# Designing a minibinder for Peroxiredoxin-5

This site on Peroxiredoxin-5 mixes exposed phenylalanines and prolines with charged side chains and open stretches of backbone. A binder has to cover the greasy surfaces while offering partners to any polar groups it takes away from water.

Target sequence: MQSRICTVAIPQFSRNLVRAFSKSANKMAPIKVGDKLPSIDLFEDSPANKINTGDLTSNKKVIIFAVPGAFTPGCSKTHLPGFVSNADSLKSDQGVNEIVCVSVNDPFVMSAWGKEHNTAGKVRMLADPSGLFVKSLELTIDLPPLGGLRAKRFSMVVENGEVKELNVEPDGTGLSCSLANNIGKH

Starting binder, 67 residues: SEKERLRQFYLEMLEQHEKLMNVYEEFRKKYAEKGNEEYAEYFQKQYPEMKARYEEYERKLEELDAQ

Predicted structure:
Amino acid sequence: MQSRICTVAIPQFSRNLVRAFSKSANKMAPIKVGDKLPSIDLFEDSPANKINTGDLTSNKKVIIFAVPGAFTPGCSKTHLPGFVSNADSLKSDQGVNEIVCVSVNDPFVMSAWGKEHNTAGKVRMLADPSGLFVKSLELTIDLPPLGGLRAKRFSMVVENGEVKELNVEPDGTGLSCSLANNIGKH
Amino acid sequence: SEKERLRQFYLEMLEQHEKLMNVYEEFRKKYAEKGNEEYAEYFQKQYPEMKARYEEYERKLEELDAQ
Repeated sequence: MQSRICTVAIPQFSRNLVRAFSKSANKMAPIKVGDKLPSIDLFEDSPANKINTGDLTSNKKVIIFAVPGAFTPGCSKTHLPGFVSNADSLKSDQGVNEIVCVSVNDPFVMSAWGKEHNTAGKVRMLADPSGLFVKSLELTIDLPPLGGLRAKRFSMVVENGEVKELNVEPDGTGLSCSLANNIGKH
Repeated sequence: SEKERLRQFYLEMLEQHEKLMNVYEEFRKKYAEKGNEEYAEYFQKQYPEMKARYEEYERKLEELDAQ
């Protein structure tokens, strides 16, 4: 059985997206379990505070989840709060050292959004303002009303720079396999 | 219904975009008061784009309600 109901599908952009994707992705594939995480600078709180993903995940077990945008409905109502409320148990029960939220937003917005959701001590709020990190994973989605290129919704577990678990929403924005309560369920 | 689900989505997007616009205005004011004009100008430049997105969702909601 090679395909499942949770396969990634992009039906609403089928013709134009397929053509553009064919040209840009002919030698790249989306990140998968077993791959090394790319080493890309993210930003925490301000543009002056760089957090490199290679350094972040070196000799650590890290959950990285990504949202299409800070201050958007599903992200604010479900995805981020779910990781905040589960943060202590994920750390204690699964040995997770850090839980980080990534979004294609500036670090000021990420910091303000984290404050609204009481993330301190639970979830670190990391900005990918140029989208370089999510582009390097090939986990992007085009959302013109939000300014263009954004992250697909996903969650992953990274151990010492290697992807050990990856849950990508099939339509890029859904609230299903990438939620906190699905982490570590094999 | 699909119309009601879409209407609720637009209302939620309006609410979230309003919060985001307020965040940028508060940061612009904060950094202007601190004398950091580089950061204040950054927030000021971003505001019109966010306002345009807010207005687009207002139009979509009006069009939906007119059906």

The binder's first helix runs across target Pro73, Phe71, Val109 and Phe108. Its second helix also meets target Phe108, along with the loop residues Asp106 and Pro145. All structures and binding effects described here are computed, and none has been measured. Each round edits the parent sequence, the best binder up to that point.

## Round 1

What does Tyr39→Phe/Tyr42→Asp do?

Prediction: The variant falls far behind, with no reliable placement on the target. In the second helix, Tyr39 rests on target Phe108 and Tyr42 hydrogen-bonds to target Asp106. Asp42 might repel that acid, although the loss of the Tyr39 hydroxyl could also matter.

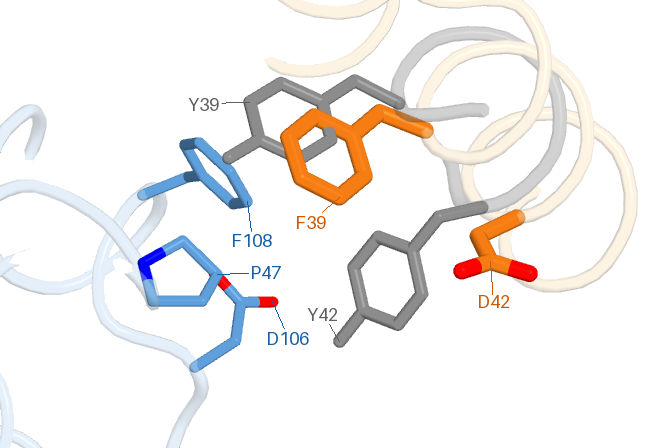
Tyr39→Phe/Tyr42→Asp overlaid on the parent's pose, with old side chains gray, new ones orange, and target Pro47, Asp106 and Phe108 blue. These views use one predicted model apiece and draw its polar contacts as dashes; only those that persist from model to model count as bonds in the text.

## Round 2

How does Met13→His/Val23→Phe/Tyr31→Leu/Phe43→Ile fare?

Prediction: It underperforms badly in silico, and its position is uncertain. In the parent, Met13 touches target Pro73, Val23 sits against target Phe71 and Ala112, and Tyr31 and Phe43 meet target Phe108. Crowding at position 23 is one possible cause.

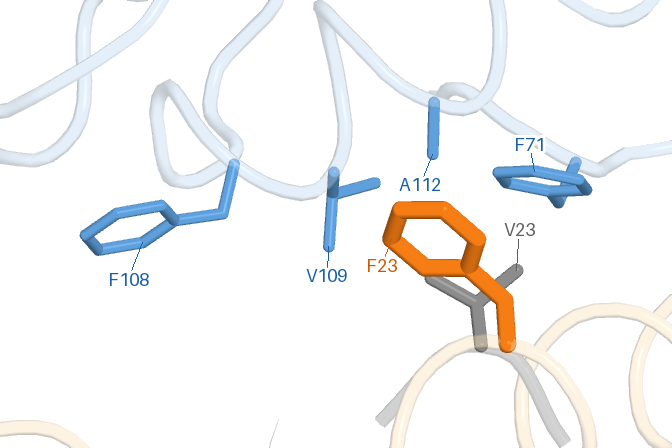
Val23→Phe on the parent's pose, with target Phe71, Phe108, Val109 and Ala112.

## Round 3

What follows from Leu20→Ala/Val23→Leu?

Prediction: Predicted binding is much weaker, and no dependable complex emerges. Both original residues cover target Phe71 from the first helix. A larger side chain at 23 apparently cannot make up for a smaller one at 20.

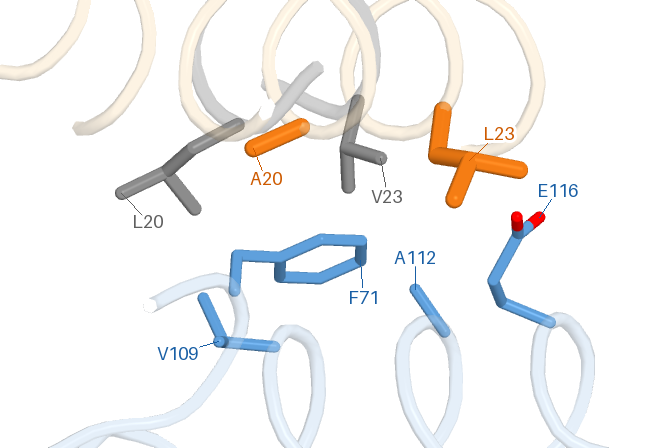
Leu20→Ala/Val23→Leu with target Phe71, Val109, Ala112 and Glu116.

## Round 4

What about Glu12→Arg/Phe27→Trp?

Prediction: The pair is predicted to be very harmful and leaves the docking unresolved. Glu12 forms a salt bridge with target Lys77, which arginine could repel. Phe27 lies against target Phe108 and Ala112, where tryptophan may be too bulky.

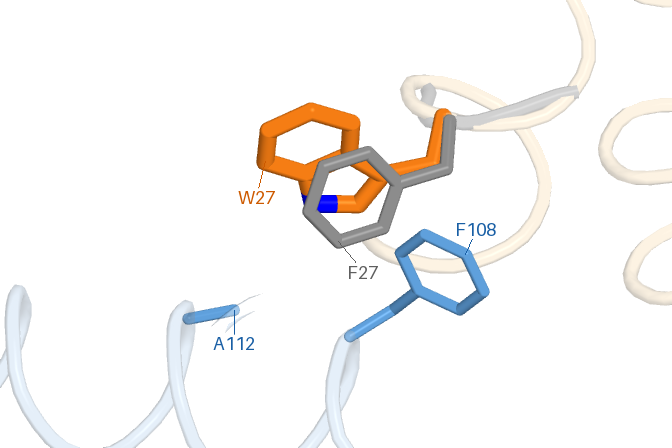
Phe27→Trp on the parent's pose, with target Phe108 and Ala112.

## Round 5

Where does Phe43→Asp/Arg53→Tyr land?

Prediction: It comes out far behind, without a trustworthy pose. Phe43 touches target Phe108, where burying a charge would probably be costly. Arg53 hydrogen-bonds to the backbone of target Pro145, a contact that a rigid tyrosine may not reproduce.

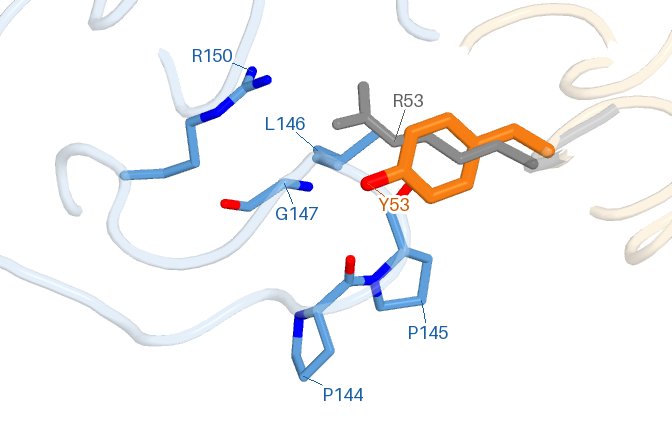
Arg53→Tyr on the parent's pose, with target Pro145, Leu146 and Arg150.

## Round 6

What happens with Glu12→Tyr/Leu20→Met/Tyr31→Phe/Arg53→Lys?

Prediction: Much weaker binding is expected, with no clear arrangement of the chains. Tyr12 lacks the charge to pair with target Lys77. The other edits look conservative, but they alter residues touching target Phe71, Phe108 and Pro145, so the cause stays open.

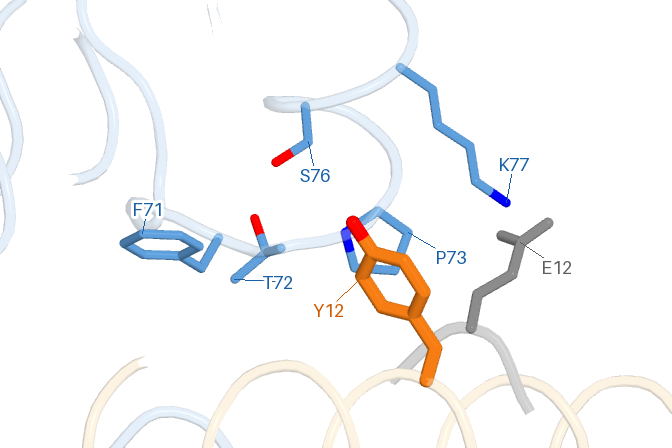
Glu12→Tyr with target Pro73, Ser76 and Lys77.

## Round 7

What does Phe9→Leu/Tyr54→Phe do?

Prediction: It comes out ahead and becomes the parent sequence. Leu9, in the first helix, touches target Pro73, whereas Phe9 has no lasting contact. Position 54, in the second helix, has none before or after. Binder Arg53 also no longer sits near the like charge of target Arg150. Either change could contribute.

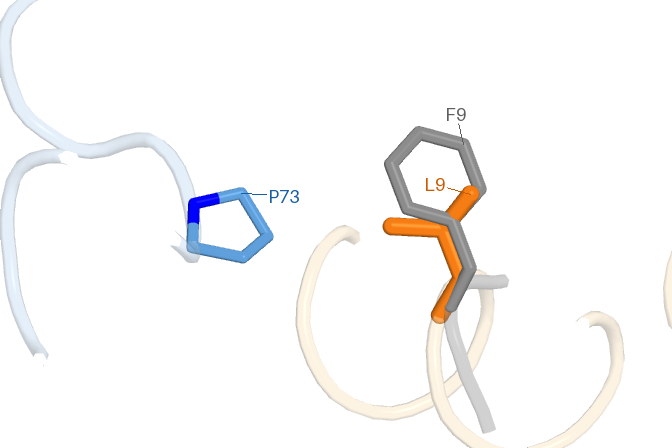
Phe9→Leu with target Pro73.

## Round 8

How does Glu12→Ile/Lys19→Arg/Tyr31→Leu/Phe43→Leu compare?

Prediction: It underperforms severely in silico and cannot be placed reliably. Glu12 and Lys19 pair with target Lys77 and Glu116, and only Arg19 keeps the necessary charge. The leucines also replace rings that meet target Phe108, so several losses may add up.

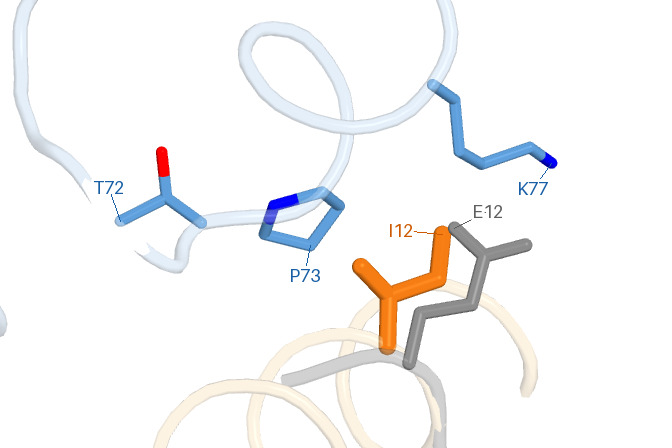
Glu12→Ile on the parent's pose, with target Thr72, Pro73 and Lys77.

## Round 9

What follows from Gln16→Asn/Phe43→Asn/Glu49→Lys/Glu56→Arg?

Prediction: Predicted binding is much stronger, and all four edits enter the parent sequence. Gln16 lies along target Phe71, Thr72 and Pro73 and hydrogen-bonds to target Ser76. The shorter Asn16 bonds instead to the backbone of target Ala70 and Phe71, which may seat the helix more snugly.

Asn43 still touches target Phe108, while positions 49 and 56 have no regular partners. Binder Met13 moves from target Pro73 to Leu146, and the salt bridge to target Lys77 and the hydrogen bond to target Pro145 disappear. No single edit can be credited.

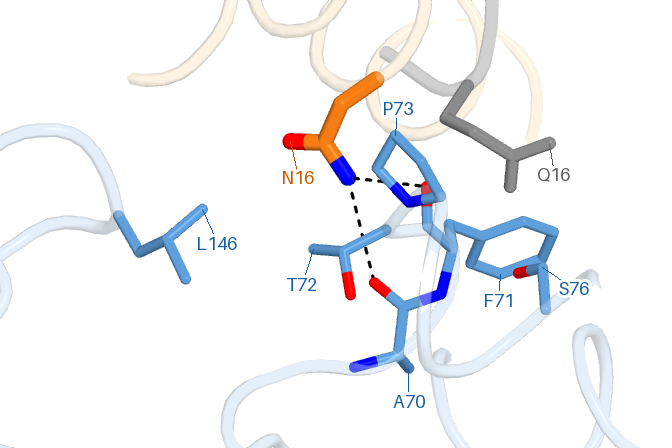
Gln16→Asn with target Ala70, Phe71, Pro73 and Ser76.

## Round 10

What about Tyr39→Lys/Arg53→Lys?

Prediction: These edits are predicted to be very harmful. Tyr39 nestles among target Ser46, Pro47 and Phe108, and Arg53 now bonds to the backbone of target Leu146. Neither lysine holds a contact, and the binder sits differently. Positive charge alone seems insufficient at 53.

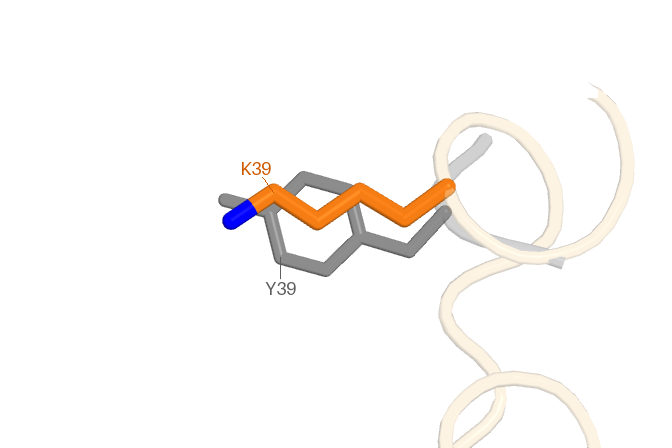
Tyr39→Lys with the parent laid onto the new pose and no target residue near enough to draw.

## Round 11

Where does Lys19→Arg/Val23→Met land?

Prediction: It lands far behind. Arg19 keeps the salt bridge to target Glu116, and Met23 meets target Phe71, Val109 and Ala112 just as valine does. These contacts do not explain the loss, but the binder shifts, perhaps to accommodate the longer methionine.

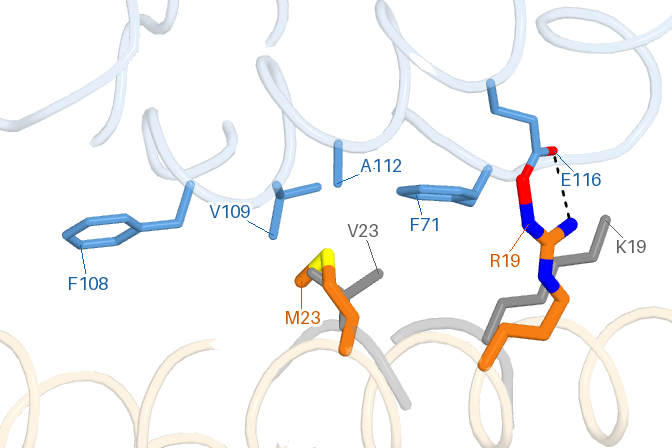
Lys19→Arg/Val23→Met with target Phe71, Val109, Ala112 and Glu116.

## Round 12

What happens with Phe27→Leu/Tyr57→Leu?

Prediction: Predicted binding is weaker. Leu27 still reaches target Phe108, but Leu57 only grazes target Pro145, where Tyr57 rests. Binder Val23 also loses target Val109 and Ala112. New contacts elsewhere, including a bond from binder His17 to the target backbone, apparently do not compensate.

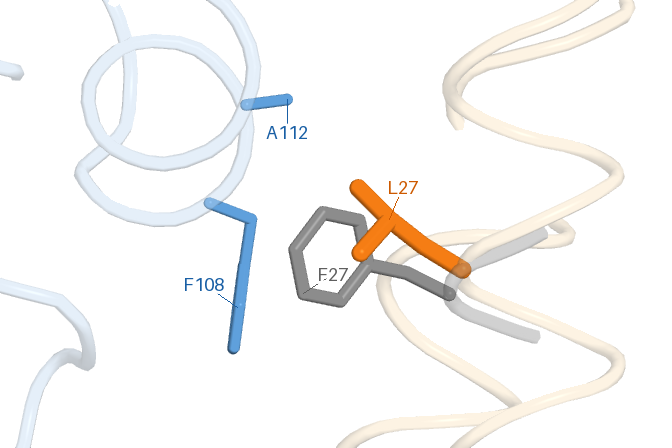
Phe27→Leu with target Phe108 and Ala112.

## Round 13

How does Tyr24→His/Tyr39→Asp fare?

Prediction: The variant underperforms by a wide margin in silico. His24 preserves the first helix's hydrogen bond to target Asp106, but binder Tyr42 loses its own. Asp39 keeps target Phe108 while giving up Ser46 and Pro47, suggesting that a short acid fills this space poorly.

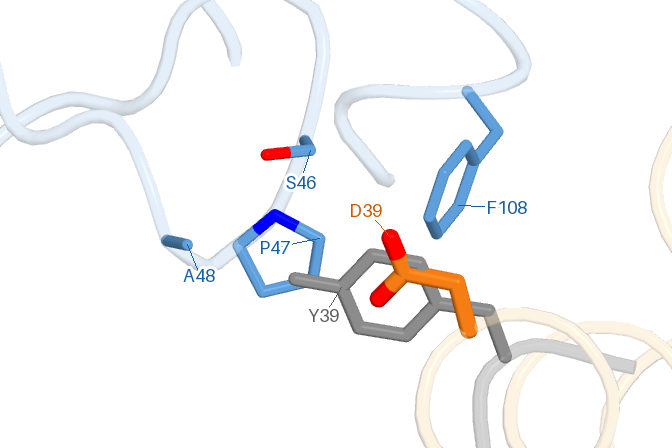
Tyr39→Asp with target Ser46, Pro47, Ala48 and Phe108.

## Round 14

What does Arg53→Ala/Tyr57→Ala do?

Prediction: It is predicted to be harmful. Arg53's bond to target Leu146 and Tyr57's contact with target Pro145 both vanish. Alanine is presumably too short to reach this loop.

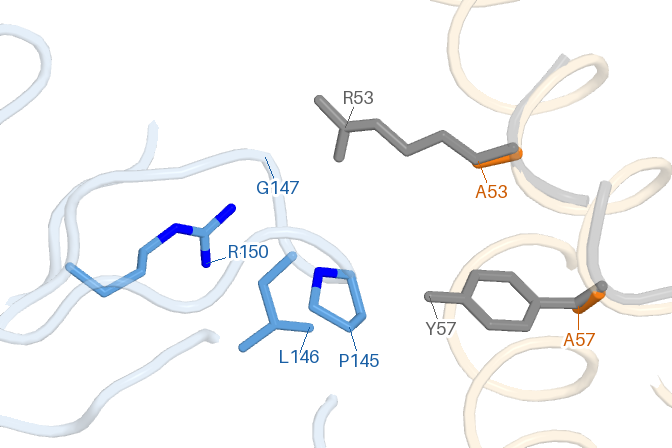
Arg53→Ala/Tyr57→Ala with target Pro145, Leu146, Gly147 and Arg150.

## Round 15

How does Glu12→Asp/His17→Ala compare?

Prediction: It outperforms the parent sequence in silico and replaces it. Asp12 touches target Pro73 as glutamate does, and Ala17 gives up only a faint contact with target Pro145. Binder Tyr39 gains a hydrogen bond to the backbone of target Ala48, and binder Arg53 settles against target Leu146. The benefit may be indirect, with smaller first-helix residues letting the second helix fit better.

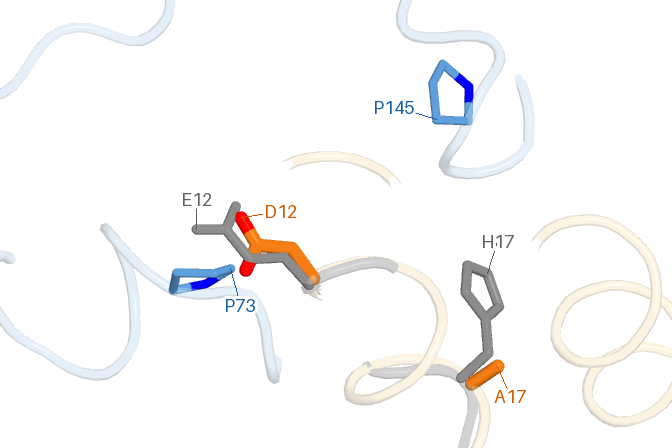
Glu12→Asp/His17→Ala with target Pro73 and Pro145.

## Round 16

What about Leu20→Ile/Asn43→Lys?

Prediction: Binding is predicted to be far weaker. Ile20 retains target Val109 but loses Phe71, possibly because it branches closer to the backbone than leucine. Binder positions 43 and 31 both lose target Phe108, and binder Tyr42 stops bonding to target Asp106.

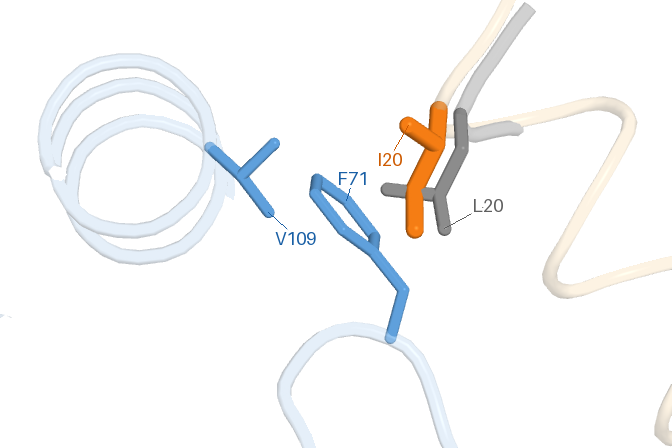
Leu20→Ile with target Phe71 and Val109.

## Round 17

What follows from Phe27→Asn/Arg53→Phe?

Prediction: This pair comes out far behind. The small, polar Asn27 merely brushes target Phe108, which Phe27 covers. The Phe53 ring only skims the loop around target Pro145 and cannot donate arginine's hydrogen bond. Both losses plausibly matter.

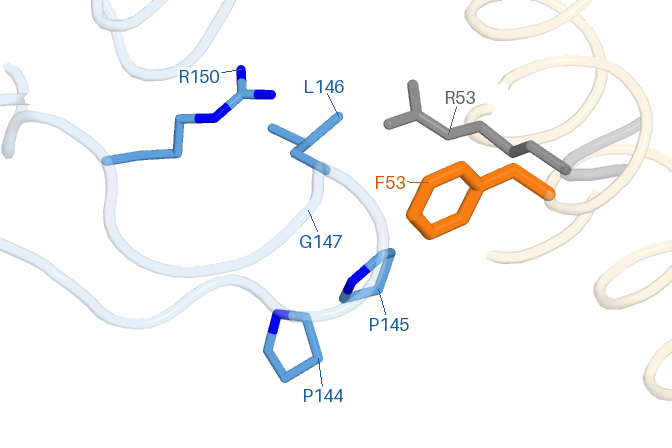
Arg53→Phe with target Pro144, Pro145, Leu146 and Gly147.

## Round 18

What happens with Leu9→Phe/Glu63→Ala?

Prediction: The edits are predicted to be harmless but bring no clear gain, so the parent sequence stays. Leu9 has no persistent contact in this parent, while Phe9 reaches target Pro145. Position 63 has no regular partner either way. Leucine therefore seems dispensable at 9 in this setting.

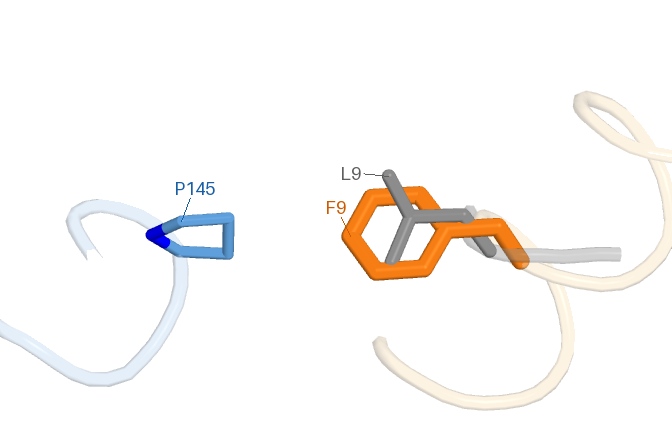
Leu9→Phe with target Pro145.

## What this target wants from a binder

The best design overall: SEKERLRQLYLDMLENAEKLMNVYEEFRKKYAEKGNEEYAEYNQKQYPKMKARFERYERKLEELDAQ

It carries Phe9→Leu/Glu12→Asp/Gln16→Asn/His17→Ala/Phe43→Asn/Glu49→Lys/Tyr54→Phe/Glu56→Arg, from rounds 7, 9 and 15. Its predicted binding is much stronger than the starting binder's, and its modelled interface is well defined.

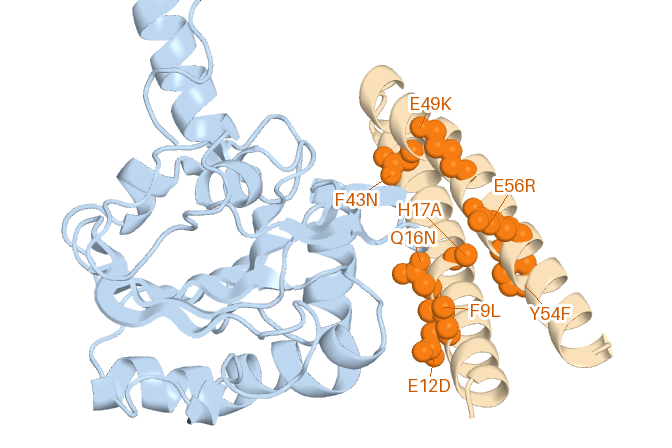
The whole final complex, with the target pale blue, the binder pale orange and side chains that differ from the start as orange spheres.

Because every round combines edits, preferences at single positions are inferences. The predictions favor a closely fitted hydrophobic center, with binder Leu20 and a small Val23 over target Phe71, and binder Phe27, Tyr31 and Tyr39 around target Phe108. Position 43 need not be aromatic, since a neutral asparagine serves there.

Around this center, they favor well-placed polar groups. Binder Asn16, Tyr39 and Arg53 bond to the target's backbone, binder Tyr24 and Tyr42 bond to target Asp106, and binder Lys19 pairs with target Glu116. At the edges, the favored designs keep an acid at position 12, even without its salt bridge, and a tyrosine at 57 against target Pro145.

The predictions argue against enlarging binder Val23, reshaping Leu20, putting charges at 39, 42 or 43, or replacing Phe27 or Arg53. Even swaps that look conservative, such as leucine to isoleucine or arginine to lysine, appear in variants predicted to bind far more weakly.